Engineer: The target is a bacterial methylated-DNA--[protein]-cysteine S-methyltransferase: MLGCITFIKNVKKNSFAERVRDAVRQIPRGETRSYREVARAIGHPGAARAVGTVMKNNHDLSVPCHRVIRANGEIGGFNRGGSEAKKKLLKLESAI

The starting antibody Fv, with its heavy chain (HC) and light chain (LC) each numbered sequentially, is: VH: QVQLQESGAELVRPGASVKLSCKASGYTDTDYDNNWVKQRPGQGLEWIGNIYNIYGTTNYNQKFKDKATLTVDKSSNTAYIQLSSPTSEDSAVYYCTRRYNGRDYWGQGTTLTVSA VL: DIQLTQSPALMSASPGEKVTMTCSASSSVDYIYWYQQKPRSSPKPWIYLTSKLASGVPARFSGSGSGTSYSLTISSMEAEDAATYYCQQSELVLRTFGGGTKLELK

Structure prediction before any mutation:
């Protein structure tokens, strides 16, 4: 295992949640992405529900969770004032 | 109003590295990405890659991964593309583009000519 | 990689004709963006999020579609509409353009 540990040292340690947060930070102001799109972007195309859980539990203000919506365009939930607050933010950003 | 000003036309020899720039004006926010698009004469549009301004995170079209290096200078609001080892196939118009606040902005394009 | 195929590659229309061009994706996407380009000019944003018109785009333009099949429609051709139209898919880590549809005035 020592040889495997050496190779692992060169790989950044990123949890699933960290990968989700990093991908969401790449969503520019005035755009949205679906939970499914975020899941695909991090290499986990079946993980849209898990992306939603990461967003629901996120309290890092640098992560624009409000820019992640359902693929059908429905706003979805938001842990900072619910779907109405999320919709207002998206309208202020001209994302919807 | 946001405007993207690209650097002027370039004529380079094969192999001479070249760096093109795209300066944005009319911005008060840094929350955007910068995209680069290539168009050869008489041909369609090819997305090269993007760079997110705040974090410097880059994504490349696989075709350009060993050709292009994208960087940003946050203090001057300027994005750059550096092309390594240019060949005649790199002769094209290069556009910088970004999306911000639901708007899609394009620079005027920079013509790069790689001559023998 | 998601491939976008635009059809037809070249078409012409007389003033007043209805024009429809298509953009097919090799796998499902959530949205398609459309750009208009005239000779010696940069591409202009035309339709975003499949169906929303960019600022200044005439109401005779519309976009529709879902999944793998999208279209741009001009309800009544005008001379100024002669241009090349490109579709784009814009996922977070990959953006792809279609090959373009050149629309000429007849």
């Amino acid at each position: 295992m020592l040889g495997c540990i050496t190779f692992i040292k060169n790989v950044k340690k990123n949890s699933f949640a960290e990968r989700v947060r990093d991908a969401v930070r790449q969503i520019p102001r005035g755009e949205t992405r679906s939970y499914r799109e975020v899941a695909r972007a991090i290499g986990h195309p079946g993980a849209a529900r898990a992306v939603g859980t990461v967003m629901k539990n996120n309290h890092d203000l640098s992560v624009p969770c409000h820019r992640v919506i359902r693929a059908n365009g429905e706003i979805g939930g938001f842990n900072r004032g619910g779907s109405e607050a999320k919709k207002k933010l998206l309208k202020l950003e001209s994302a919807i | 109003q946001v405007q993207l000003q690209e650097s002027g036309a370039e004529l380079v020899r094969p192999g001479a590295s070249v760096k093109l720039s795209c300066k944005a004006s009319g911005y008060t926010d840094t929350d955007y990405d910068n995209n680069w698009v290539k168009q050869r004469p008489g041909q369609g549009l090819e997305w090269i890659g993007n760079i997110y301004n705040i974090y410097g995170t880059t994504n490349y079209n696989q075709k350009f991964k060993d050709k292009a290096t994208l960087t940003v200078d946050k203090s001057s609001n300027t994005a750059y593309i550096q092309l390594s080892s240019p060949t005649s196939e790199d002769s094209a118009v290069y556009y910088c583009t970004r999306r911000y606040n639901g708007r899609d902005y394009w620079g005027q394009g920079t013509t790069l000519t790689v001559s023998a | 990689d998601i491939q976008l195929t635009q059809s037809p590659a070249l078409m012409s229309a007389s003033p007043g004709e209805k024009v429809t061009m298509t953009c097919s994706a090799s796998s499902s996407v959530d949205y398609i963006y459309w750009y208009q380009q005239k000779p010696r000019s940069s591409p202009k944003p035309w339709i975003y999020l499949t169906s929303k018109l960019a600022s200044g785009v005439p109401a005779r333009f519309s976009g529709s579609g879902s999944g793998t099949s999208y279209s741009l429609t001009i309800s009544s051709m005008e001379a100024e509409d002669a241009a090349t139209y490109y579709c784009q898919q814009s996922e977070l880590v990959l953006r792809t353009f279609g090959g373009g549809t050149k629309l000429e005035l007849k």

Analyst: All the structures and binding effects we discuss are computed predictions, not measurements.

Engineer: The first round is HC I54K + LC S90R. How does it fare?

Analyst: It scores below the starting design, which remains the running best. HC I54, in CDR-H2, has no steady contact with the target, and LC S90, in CDR-L3, only grazes target R33 and E37. The variant puts long, positive side chains at both sites and cannot be placed reliably on the target. This round alone cannot separate their effects.

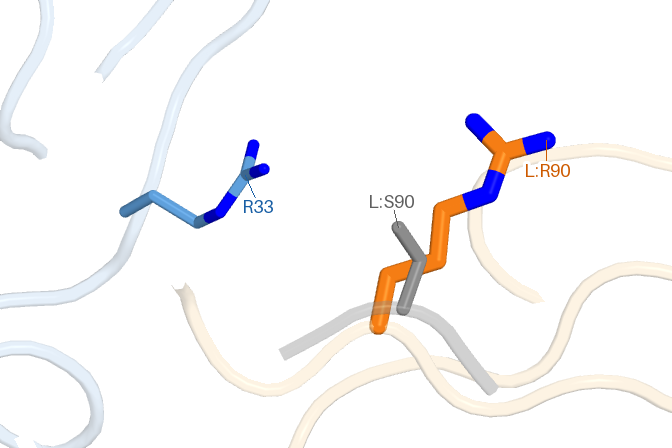
LC S90R near target R33, with the old side chain in gray, the new one in orange and target residues in blue. Only one of the repeated predictions is pictured each time, with dashes for its possible hydrogen bonds; the discussion ignores those that don't recur across predictions.

Engineer: What about HC Y55S, in CDR-H2?

Analyst: That is expected to hurt, so the tyrosine stays. Its ring lies against target R25, while the serine variant has no dependable pose. Serine may simply be too short to reach the arginine.

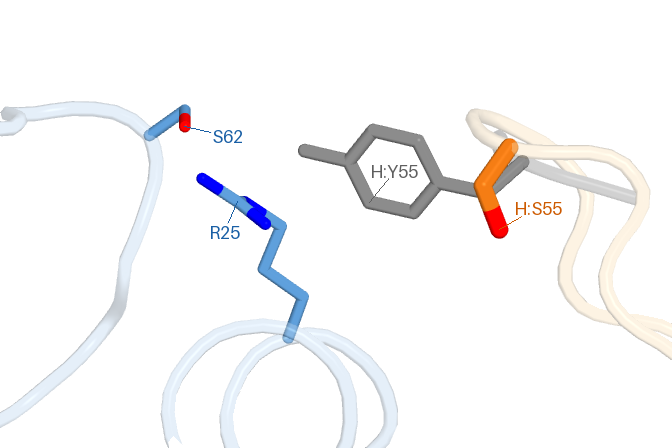
HC Y55S with target R25 and S62.

Engineer: How does HC G102H + LC L92D compare?

Analyst: The pair is predicted to diminish binding sharply and is dropped. LC L92, in CDR-L3, nestles among target A23, Q26, I27, R33 and A41, whereas HC G102, in CDR-H3, just brushes target R29, G30, E93 and S94. There is no trustworthy pose for the variant. Burying aspartate in leucine's largely nonpolar niche could be costly, but the histidine could also account for the loss.

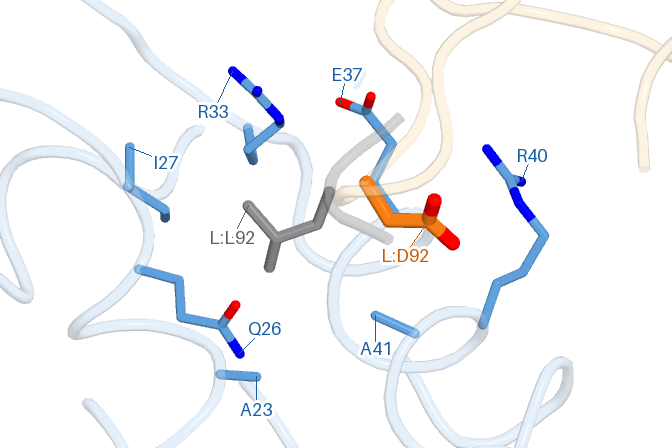
LC L92D, overlaid on the earlier design's pose, with target A23, Q26, I27, R33 and A41.

Engineer: What does HC D33Y do in CDR-H1?

Analyst: This variant is expected to be a weaker binder, and we keep the aspartate. HC D33 rests on target P28, close to the like charge of target E31. Removing that repulsion sounds attractive, yet the tyrosine variant finds no convincing placement. The ring may be too bulky, though the contacts do not settle it.

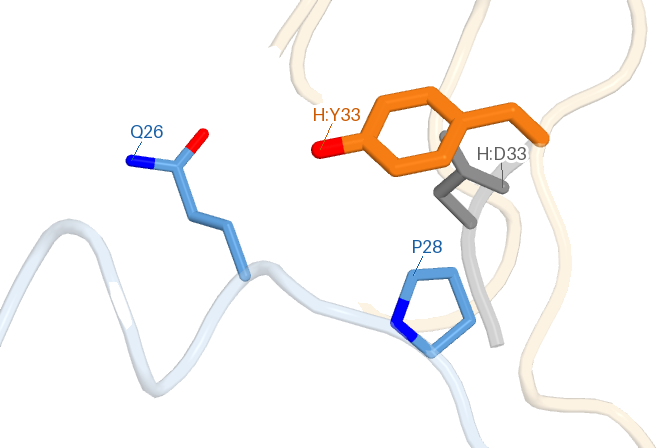
HC D33Y beside target Q26 and P28.

Engineer: And LC S90R by itself?

Analyst: It scores far below the running best and is discarded. Serine's light touch on target R33 and E37 gives way to an uncertain pose. My inference is that arginine crowds the site or repels target R33. The loss is milder when HC I54K is present, but that does not establish what the lysine would do alone.

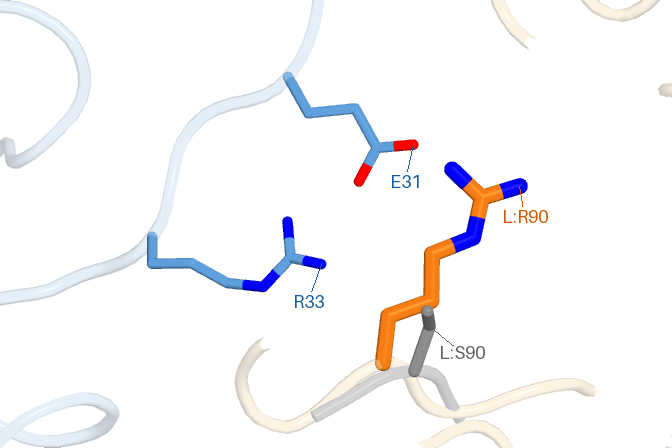
LC S90R with target E31 and R33.

Engineer: What happens with HC G102H alone?

Analyst: It is expected to hurt badly, so the starting design stands. Glycine sits at the edge of contact with target R29, G30, E93 and S94, and with histidine the complex no longer models reliably. The loop may need glycine's small size or backbone freedom. Since this mutation suffices for a large drop, the earlier pair says little about LC L92D.

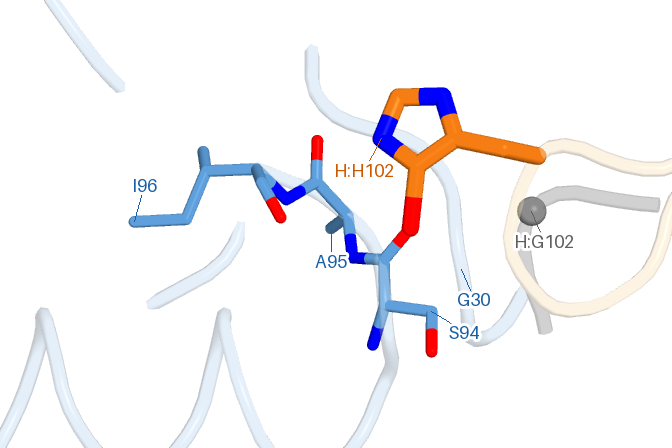
HC G102H near target G30, S94, A95 and I96.

Engineer: How about LC Y31R, in CDR-L1?

Analyst: That is predicted to boost binding, and it becomes the running best. Tyrosine hardly reaches target I69 and G73, whereas arginine forms a salt bridge with E37 on a target helix. There are costs: it approaches the positive target R33, LC L92 loses its contact with target Q26, and LC V93 loses target A41. Pairing with the glutamate appears to outweigh them.

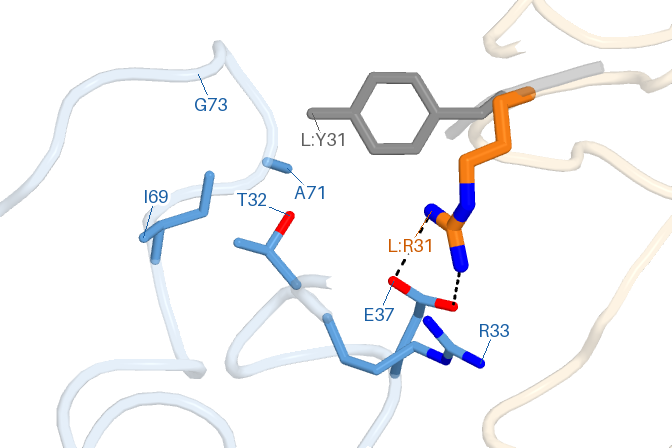
LC Y31R with target T32, R33, E37, I69 and G73.

Engineer: On that background, what comes of HC Y55R + HC Y100F?

Analyst: It scores about level with the running best, and neither mutation is kept. At HC 55, packing against target R25 becomes a hydrogen bond to its backbone. In CDR-H3, HC F100 only skims target R29, where tyrosine lies firmly against it.

Elsewhere, HC Y52 gains a hydrogen bond to the backbone of target Q26, and LC R31 hydrogen-bonds to target T32 while escaping the charge of target R33. However, HC D31 loses its packing with target R29 and its salt bridge to target R67. The gains and losses plausibly cancel.

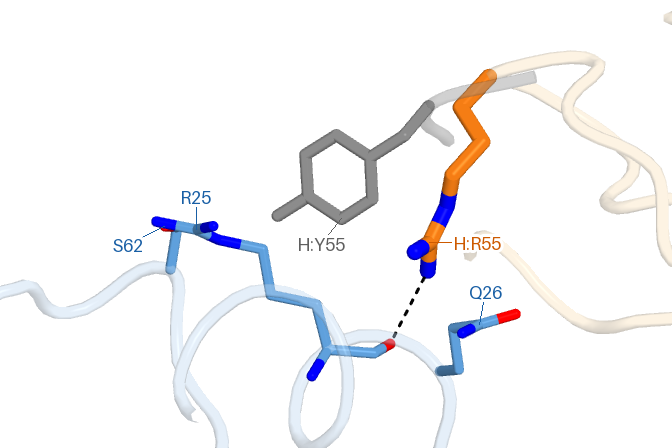
HC Y55R with target R25, Q26 and S62.

Engineer: Where does LC D30E, in CDR-L1, land?

Analyst: It is expected to help and is carried forward with LC Y31R. Like aspartate, glutamate hydrogen-bonds to target S34 and lies against target E37 despite their shared charge. Its salt bridge moves from target R36 to R40 in this model. The extra methylene probably lets the carboxylate find a better position along this charged helix.

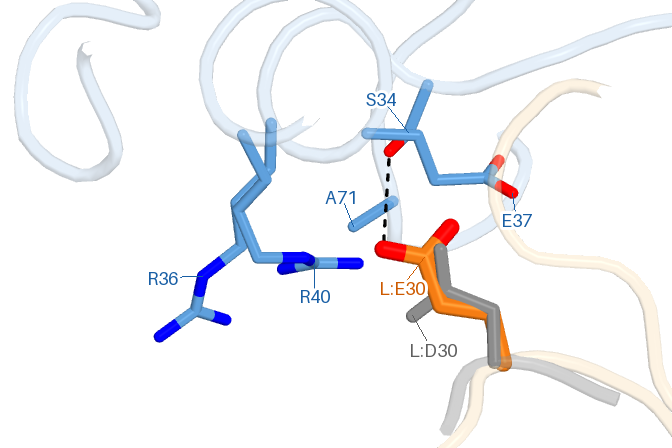
LC D30E with target S34, R36, E37 and R40.

Engineer: What is the prediction for HC T57N + LC V93L?

Analyst: The variant is expected to be a stronger binder, and both mutations join the running best. In CDR-H2, HC N57 rests on target Q26 just as threonine does. In CDR-L3, LC L93 keeps valine's contact with target Q26 and also reaches target A41. HC Y100 picks up packing against target R29, LC L92 adds target V38, and a backbone hydrogen bond to target R33 passes from LC L92 to LC S90. Fuller nonpolar packing is a reasonable explanation, but neither mutation can be credited separately.

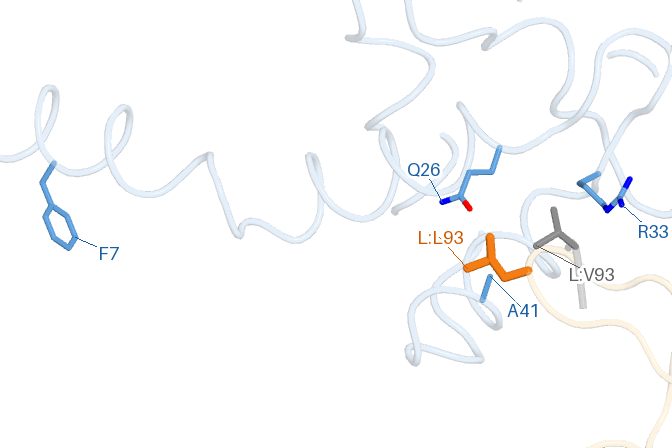
LC V93L with target F7, Q26, R33 and A41.

Engineer: How does HC Y52W do in CDR-H2?

Analyst: Predicted binding is about unchanged, so tyrosine stays. The larger ring extends the contact from target Q26 to I27 and P28. Meanwhile, HC D31 stops packing against target R29, and LC R95 is no longer near the like charge of target R33. Covering more surface here brings no clear net benefit.

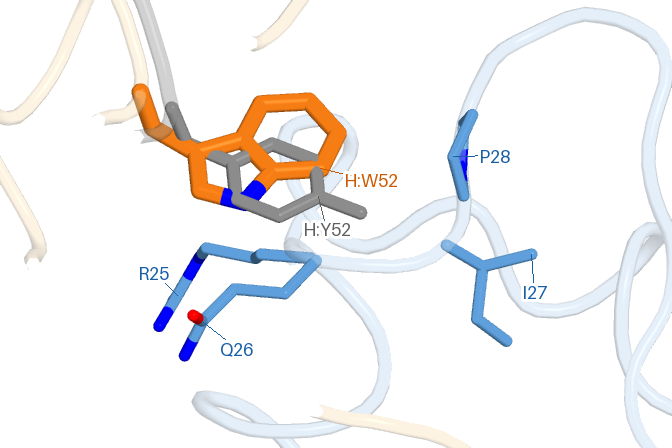
HC Y52W with target R25, Q26, I27 and P28.

Engineer: And HC N101E, in CDR-H3?

Analyst: It is expected neither to help nor to hurt appreciably, and it is not adopted. The backbone-to-backbone hydrogen bond with target R29 survives, while asparagine's other hydrogen bond to that residue becomes a salt bridge. HC D29 also pairs with target R29. The charges match, but the cost of stripping water from them may offset the attraction.

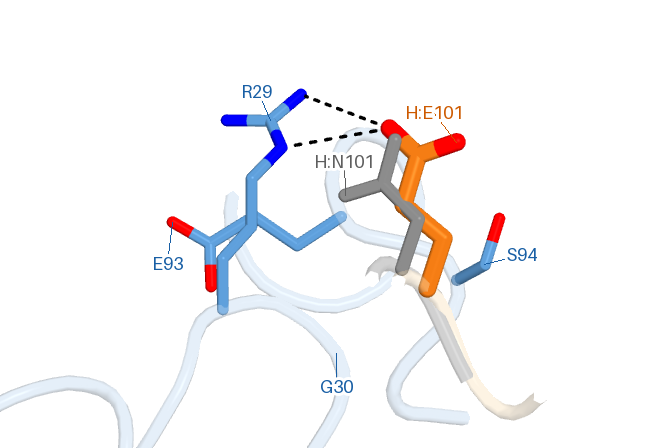
HC N101E near target R29, G30, E93 and S94.

Engineer: What about HC D31P + HC N101K?

Analyst: Together they are predicted to diminish binding greatly, and the running best is unchanged. HC D31, in CDR-H1, normally leans on target R29 and forms a salt bridge with target R67, while HC N101 hydrogen-bonds to target R29. The variant's pose is too uncertain to give new contacts. Proline removes a negative charge and constrains the backbone, and lysine brings a positive charge toward an arginine, so either or both could be responsible.

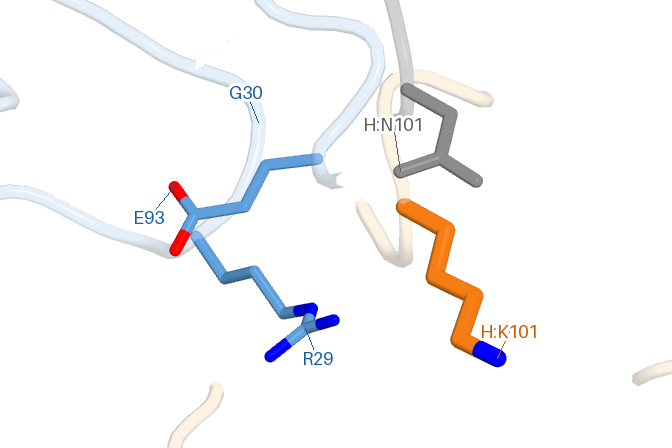
HC N101K with target R29, G30 and E93.

Engineer: How does HC N101F compare?

Analyst: It scores roughly the same as the running best, which keeps asparagine. Phenylalanine gives up the hydrogen bonds to target R29 and instead lies against target R29, E93 and S94. HC D29 and HC D31 gain salt bridges to target R29, HC Y100 loses its packing there, and LC R95 leaves the vicinity of target R33. Apparently this arginine-bearing loop around target R29 can be held in different ways.

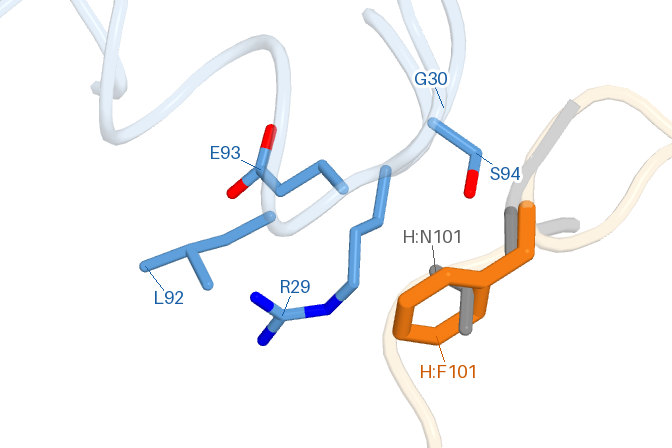
HC N101F with target R29, G30, L92, E93 and S94.

Engineer: What is the effect of HC Y52N?

Analyst: It is expected to hurt and is set aside. Tyrosine sits against target Q26, but asparagine makes only glancing contact with target R25 and Q26, and HC Y100 loses its hold on target R29. Given that tryptophan is tolerated, HC 52 seems to need a large ring.

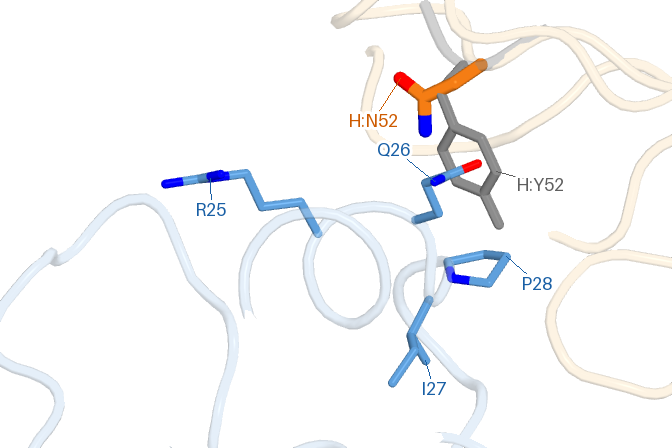
HC Y52N with target R25, Q26, I27 and P28.

Engineer: Which design comes out best overall?

Analyst: The one carrying HC T57N + LC D30E + LC Y31R + LC V93L. It scores far above the start, with moderate confidence in its predicted interface. Its sequence is: VH: QVQLQESGAELVRPGASVKLSCKASGYTDTDYDNNWVKQRPGQGLEWIGNIYNIYGNTNYNQKFKDKATLTVDKSSNTAYIQLSSPTSEDSAVYYCTRRYNGRDYWGQGTTLTVSA VL: DIQLTQSPALMSASPGEKVTMTCSASSSVERIYWYQQKPRSSPKPWIYLTSKLASGVPARFSGSGSGTSYSLTISSMEAEDAATYYCQQSELLLRTFGGGTKLELK

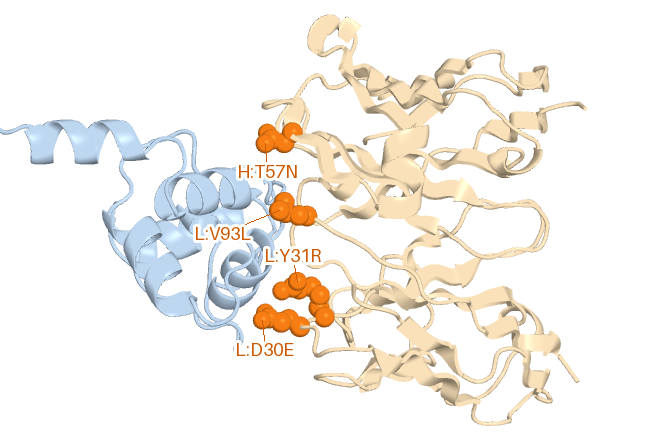
The whole final complex, with the target in pale blue, the binder in pale orange and side chains that differ from the start as orange spheres.

Engineer: So what does this target want from a binder?

Analyst: The predictions favor matching charges along the target helix that carries R36, E37 and R40. In the final model, glutamate at LC 30 reaches target R36 and R40, arginine at LC 31 pairs with target E37, and LC E91 pairs with target R40. Alongside these, leucines at LC 92 and LC 93 cover the nonpolar patch formed by target A23, I27, V38 and A41, although neither position is varied alone.

On the heavy chain, they favor an aromatic ring at HC 52 against target Q26, supported by HC N57 and HC N59, and a side chain at HC 55 long enough to reach target R25. HC D31, HC Y100 and HC N101 gather around target R29, with the aspartate also bridging to target R67. Asparagine, glutamate and phenylalanine serve about equally at HC 101.

The predictions argue against short polar replacements at HC 52 and HC 55, and against combining proline at HC 31 with lysine at HC 101. They also favor keeping HC D33, HC G102 and LC S90 small, since the bulkier replacements tried there are expected to weaken binding even though the original residues make little contact.